User: What surface does my 65-residue minibinder cover on its target, a Flavobacteriaceae response regulator?

Target: MTDKILVIDDDPIIRKLTQRLLKIAEFSDESQVFTNGFDALVYLKQEHHSDVRFVIFLDINMPKMNGWEFLEQLEKENFDYNMSIFLITSSVDQNDHFRAKVNTAVRDIITKPFTLKKLKSLKSII

Starting binder: MSEEERARDFEELVEFIVELFKEERRNSGGDERAVERKYRTLYRFAEAEGLAPYFLRFIKEVEAR

A model of the two together, with the target as the first chain:
Amino acid sequence: MTDKILVIDDDPIIRKLTQRLLKIAEFSDESQVFTNGFDALVYLKQEHHSDVRFVIFLDINMPKMNGWEFLEQLEKENFDYNMSIFLITSSVDQNDHFRAKVNTAVRDIITKPFTLKKLKSLKSII
Amino acid sequence: MSEEERARDFEELVEFIVELFKEERRNSGGDERAVERKYRTLYRFAEAEGLAPYFLRFIKEVEAR
Repeated sequence: MTDKILVIDDDPIIRKLTQRLLKIAEFSDESQVFTNGFDALVYLKQEHHSDVRFVIFLDINMPKMNGWEFLEQLEKENFDYNMSIFLITSSVDQNDHFRAKVNTAVRDIITKPFTLKKLKSLKSII
Repeated sequence: MSEEERARDFEELVEFIVELFKEERRNSGGDERAVERKYRTLYRFAEAEGLAPYFLRFIKEVEAR
């Protein structure tokens, strides 16, 4: 089983921070970064393999295709991929947390900024 | 995790966020609003990690040059 780590966020500082945290936490030395959901979907289709698990850190608040629209597209295209998705938000909005809890592809929803300690804790629920 | 490993992670992270700010400041092309926004993002991250005093000290040192 090969883990492919995706960081999907339109903020370059957040992308760079997240990649560094993943490395320090020994979560992954390699991760793929995307500025929007559309490019990430193309990558998922190209890299899908029976031996692959995708671990996705997905910003909800993105231009073009936000995180909710990304999740809807995954469901609409009926992707039967092995995926663990962590939603990243700037808000503690109860509606966002409820939506995340009812989505079976979503493992957790995390309020920015998330820390090294939080990232290390996520390793057990991939 | 040993205390030495935590100290190493901490030091590595402080160095990284300072260097990231310096790089992003250069990339802002003199746009003060962009610099301010990038500073706030990194400060909030540093604060959440318990690194705010170190981040502020290093930024102050950078600006003194």

Advisor: It covers a hydrophobic patch formed by the target's helical residues I13, L17, L21, I24 and L116, bordered by positively charged K16, R20 and K120 and a loop carrying P113 and T115. The binder meets it with helices 1 and 2. All structures and binding changes here are computed predictions, not measurements. Each candidate is compared with the reference, the best design so far.

User: Does L20->R make this a weaker binder?

Advisor: Yes, it is predicted to be far weaker, so the reference stays. Binder L20, on helix 1, rests against target K16 and L17, whereas the mutant cannot be placed reliably. A longer, positive side chain may sit poorly beside that lysine.

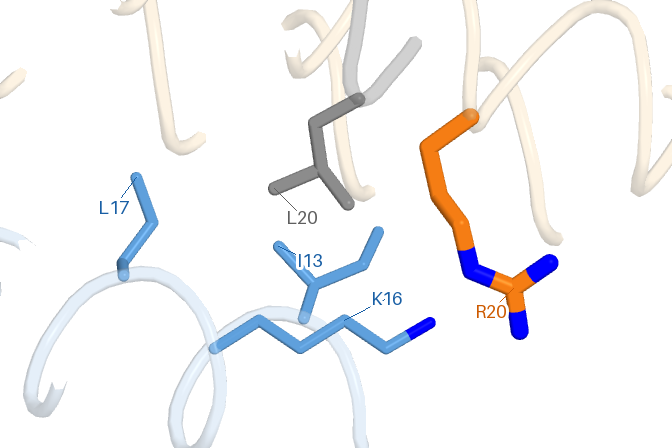
L20->R overlaid on the reference pose near target I13, K16 and L17, with the old side chain gray, the new orange and target residues blue. Dashes in these pictures mark polar contacts in a single prediction; only those that persist from model to model count as bonds in the text.

User: Rate F45->Y with E49->M as positive, negative or null for affinity.

Advisor: Positive, by prediction, and this becomes the reference. On helix 2, binder F45 touches target L17 and L21; tyrosine keeps L17 and reaches I14, P113 and F114. Binder M49 stays against target T115 and picks up L21, but loses glutamate's hydrogen bond to the L116 backbone. Broader packing may outweigh that loss, though neither mutation can be credited alone.

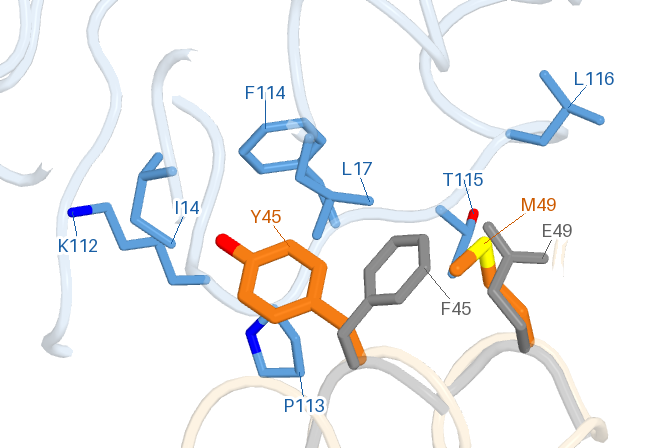
F45->Y and E49->M beside target I14, L17 and K112 through L116.

User: L20->Q: good idea or bad idea for binding?

Advisor: Bad idea here; predicted binding drops sharply, and the reference stands. Binder L20 leans on target K16, while the glutamine candidate has no dependable pose. That contact alone does not explain so large a drop.

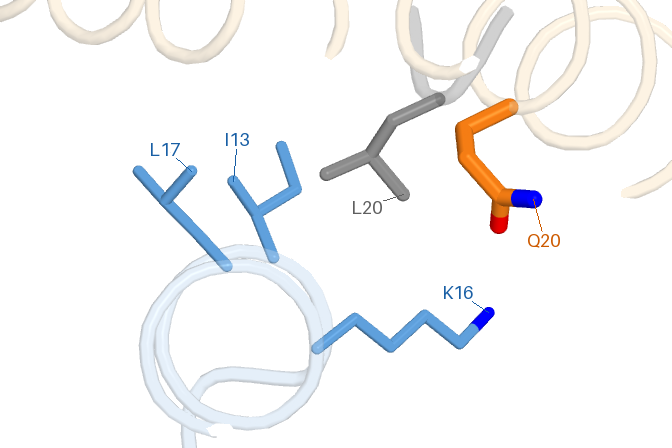
L20->Q overlaid on the reference pose near target I13, K16 and L17.

User: Categorise F16->M with K38->Y: affinity-enhancing, reducing or neutral.

Advisor: Strongly affinity-reducing in the model, so neither is kept. Binder F16, on helix 1, lies against target L17 and R20, and binder K38, on helix 2, against target I13. The candidate's placement is uncertain. Losing the aromatic ring could matter, as could the bulk added at 38.

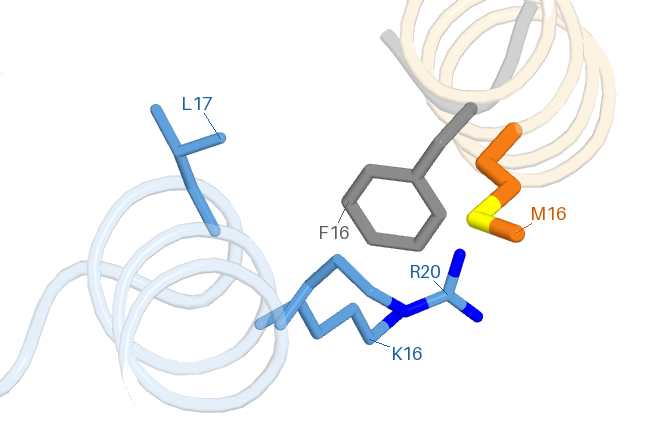
F16->M overlaid on the reference pose near target K16, L17 and R20.

User: Gain, loss or no change from L20->Y with K38->A?

Advisor: A large predicted loss, leaving the reference unchanged. Binder Y20 gives up target K16 and only grazes P12, while binder A38 still meets target I13. Some packing appears elsewhere, but binder F16 loses target L17 and R20, and binder E23 loses its salt bridge to target K16. The bulky tyrosine may be displacing helix 1.

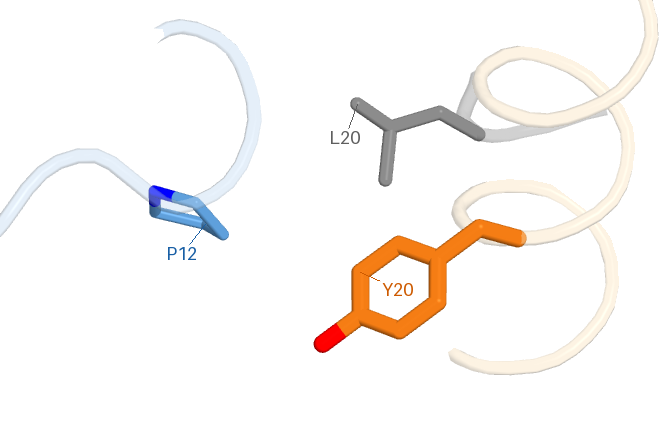
L20->Y near target P12, with the old binder overlaid on the new pose.

User: Would M1->S with M49->D weaken binding?

Advisor: No, it is predicted to be stronger, and both carry forward. Binder position 1 has no persistent target contact either way. Binder D49 gives up target L21, keeps T115 and restores the hydrogen bond to the L116 backbone, which plausibly suits a short carboxylate. Binder F10 and L13 also gain target L116, and binder L20 gains target I13, although E23's salt bridge goes.

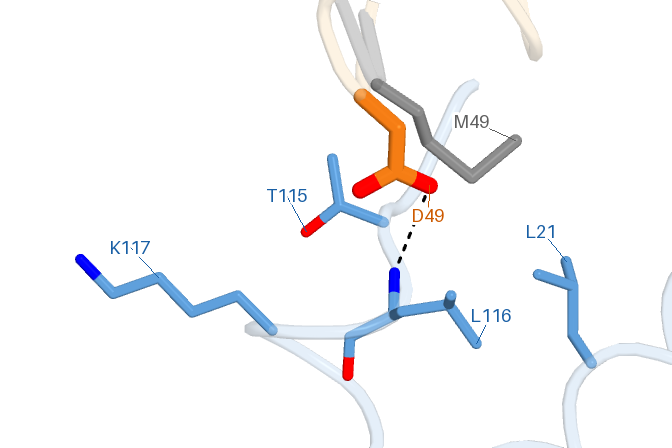
M49->D beside target L21, T115, L116 and K117.

User: Is E3->P with P53->E positive, negative or null for affinity?

Advisor: Negative, by prediction, so both are dropped. These binder positions, in helices 1 and 3, make no lasting target contact before or after, so contacts offer no explanation. Proline might disturb the start of helix 1.

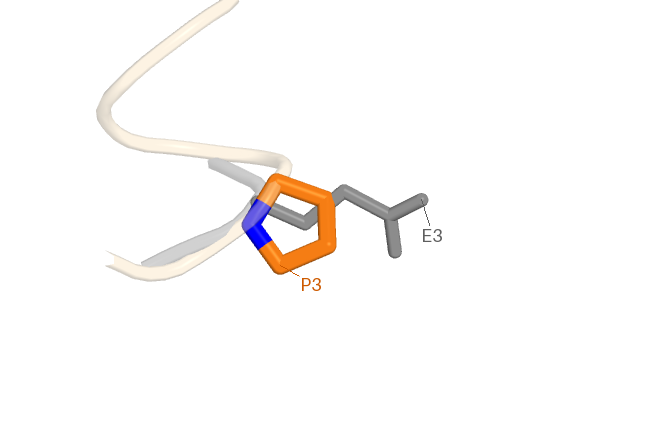
E3->P, with no target residue close enough to draw.

User: E5->Q with T41->I: good idea or bad?

Advisor: Neither, really. Predicted binding holds about steady, and the reference stays. Binder position 5, on helix 1, remains off the interface. On helix 2, T41 skims target I13 and I14, while isoleucine settles against I13. Binder R37 gains a salt bridge to target D11 and binder E12 loses packing against target R20, so the changes may cancel.

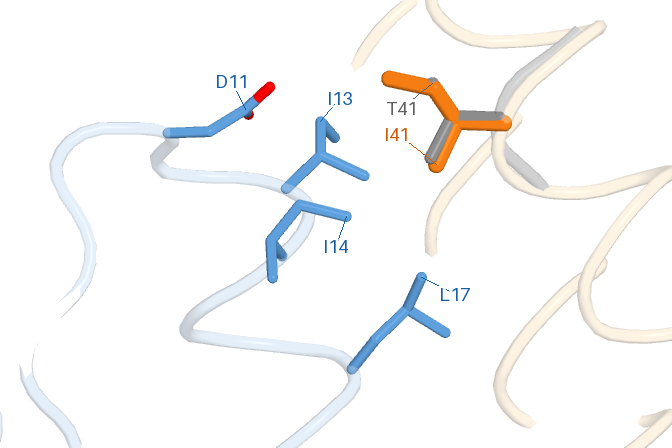
T41->I beside target D11, I13, I14 and L17.

User: Is K38->A alone affinity-enhancing, reducing or neutral?

Advisor: Affinity-enhancing in the model, making it the new reference. Alanine only brushes target I13, where lysine packs against it. Binder E23 regains its salt bridge with target K16, while binder E12 and L20 lose some packing. Removing a positive charge may help against this basic surface. The result also points toward L20->Y as the trouble in the earlier pair, though the background differs.

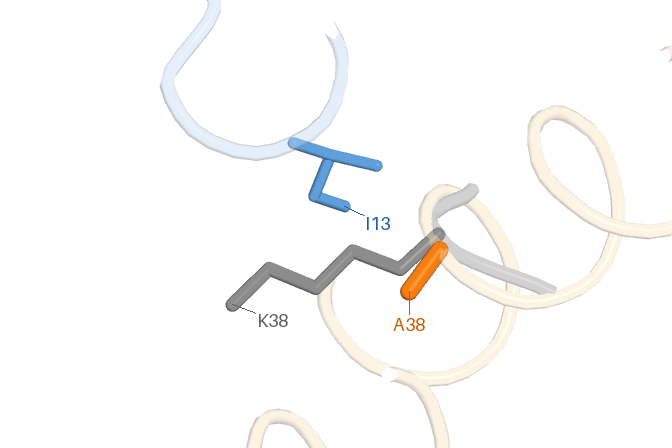
K38->A beside target I13.

User: Gain, loss or no change from F10->L with V14->L?

Advisor: A predicted gain, and both helix 1 mutations join the reference. Binder L10 touches target L116 more lightly than phenylalanine does, while binder D49 now packs against that residue. Binder position 14 stays off the interface. The helices may settle together better, but the contacts do not clearly explain the gain.

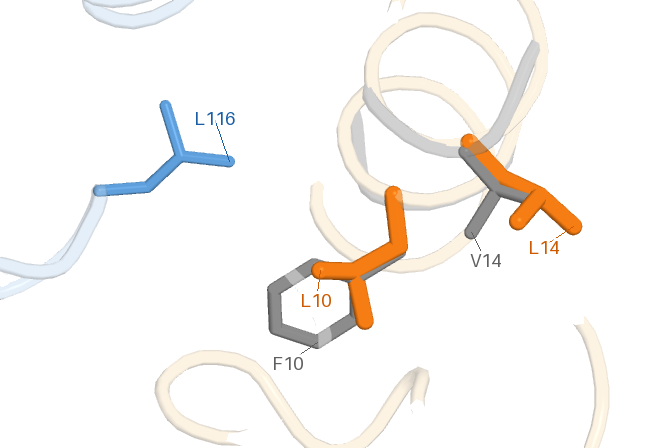
F10->L and V14->L with target L116.

User: Does E5->Q with R44->E make a weaker binder?

Advisor: Not weaker, just about equivalent in the prediction, so neither is kept. Binder position 5 still makes no lasting contact. On helix 2, R44 hydrogen-bonds to the target's K112 backbone and rests on P113; glutamate keeps only the P113 contact.

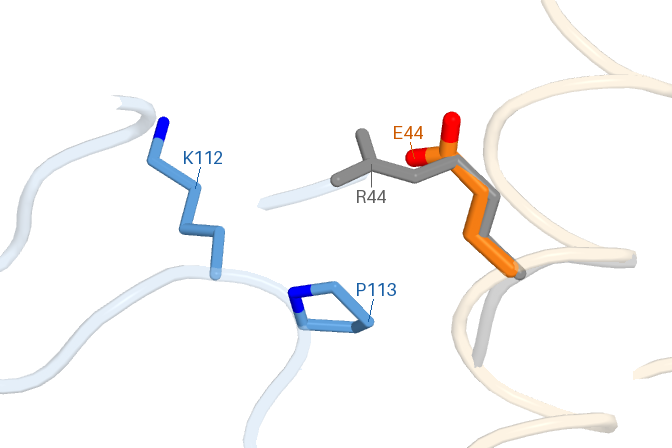
R44->E beside target K112 and P113.

User: Rate E5->Q alone: positive, negative or null.

Advisor: Null, most likely, according to the model, and the reference stands. Neither side chain engages the target, so this charge appears unimportant.

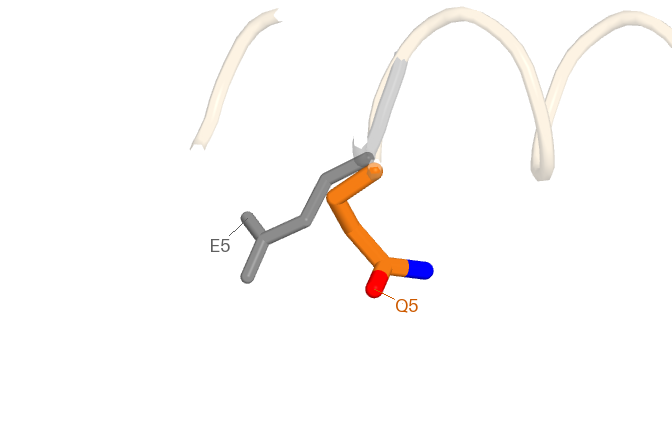
E5->Q, with no target residue close enough to draw.

User: F16->Y with Y45->I: good or bad for binding?

Advisor: Bad; predicted binding falls steeply, and both are discarded. Binder Y16 keeps target K16, L17 and R20 and adds a hydrogen bond to the K16 backbone. Binder Y45 spans target I14, L17, L21, P113 and F114, but isoleucine reaches only L17. Binder L13 and L42 lose contacts too. The missing ring at 45 seems the likelier cause, though it is not isolated.

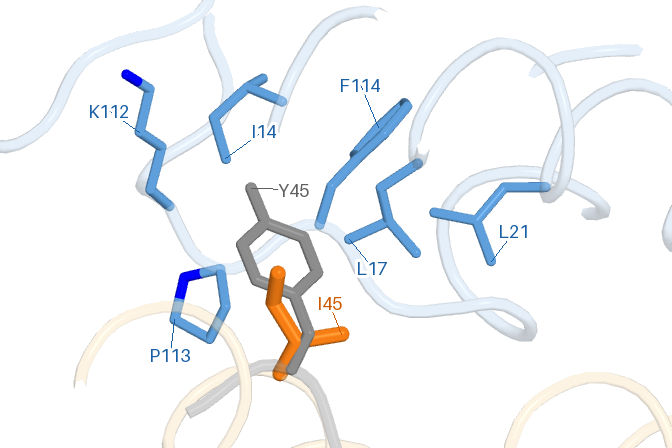
Y45->I among target I14, L17, L21, P113 and F114.

User: Categorise L20->Q with G29->R: enhancing, reducing or neutral.

Advisor: Roughly neutral for predicted affinity, so the reference stays. Binder Q20 keeps only a trace of leucine's contact with target K16, and binder E24 loses its salbridge there. Binder loop position 29 stays clear of the target. Glutamine's earlier penalty thus seems to depend on context; either the intervening mutations or G29->R could cushion it.

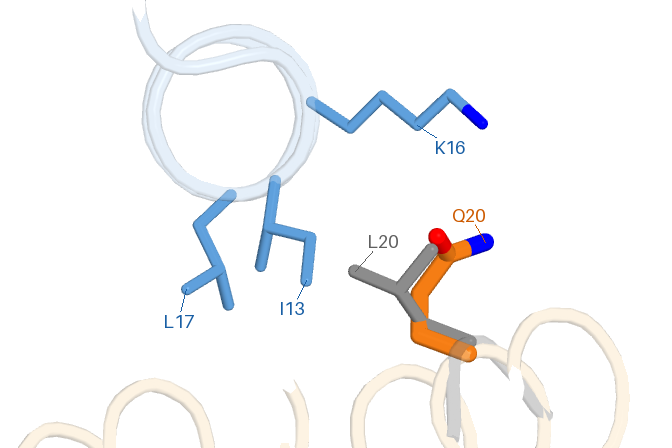
L20->Q beside target I13, K16 and L17.

User: Gain, loss or no change from I17->H with Y45->K?

Advisor: A large predicted loss, so neither carries forward. Binder I17, on helix 1, grazes target L17, and binder Y45 bridges the target's helix and loop. The candidate has no trustworthy pose, perhaps because both mutations bring more polar groups onto hydrophobic surface.

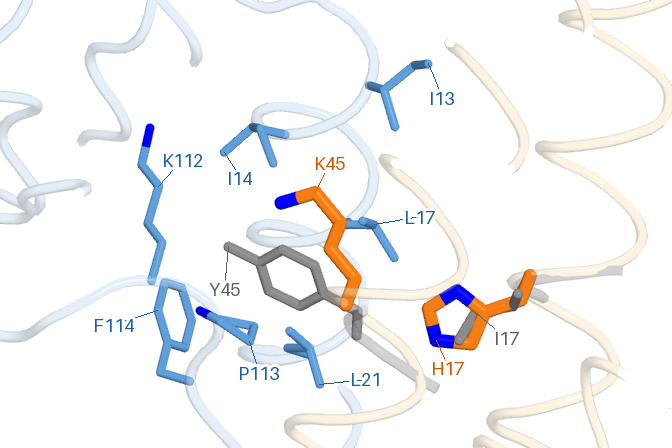
Y45->K and I17->H overlaid on the reference pose near target I14, L17, L21, P113 and F114.

User: Would R44->E alone weaken binding?

Advisor: No, it is predicted to be about equivalent, and the reference is retained. Glutamate again keeps target P113 and loses the K112 backbone hydrogen bond, which suggests that bond is dispensable.

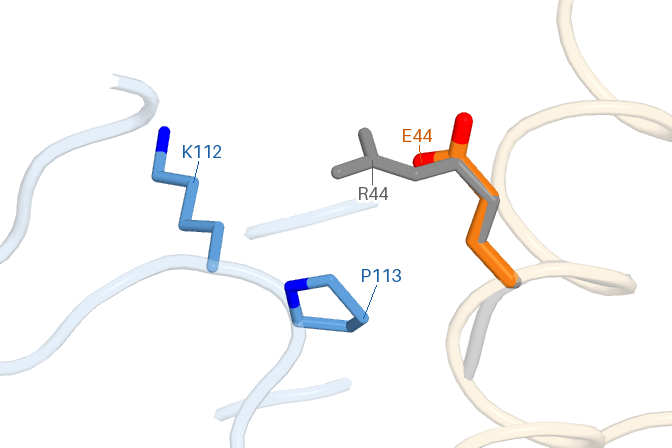
R44->E beside target K112 and P113.

User: Which design is best overall?

Advisor: The one carrying M1->S, F10->L, V14->L, K38->A, F45->Y and E49->D. It is predicted to bind far better than the start, with a confidently modelled interface.

Final binder: SSEEERARDLEELLEFIVELFKEERRNSGGDERAVERAYRTLYRYAEADGLAPYFLRFIKEVEAR

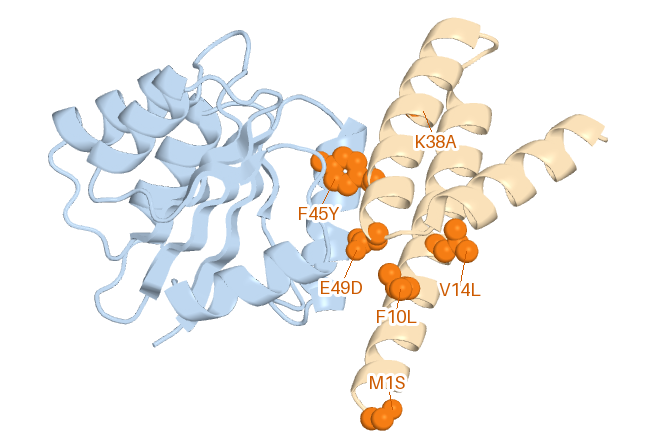
The final complex, with the target pale blue, the binder pale orange and side chains that differ from the start as orange spheres.

User: What does this target want from a binder?

Advisor: The predictions favor a hydrophobic center with an acidic rim. Binder L13, F16 and L42 cover the patch around target L17 and L21, and a tyrosine at 45 extends that cover to the target's P113 and F114. Binder D9, E12, E23 and E24 pair with target K120, R20 and K16, while aspartate at 49 hydrogen-bonds to the target's L116 backbone. Alanine is favored over lysine at binder position 38, leucine is the safest choice tried at 20, and positions 5 and 44 tolerate a change of charge.

The predictions argue against arginine at binder position 20 and, from paired mutations only, against tyrosine there or losing the aromatic rings at 16 and 45.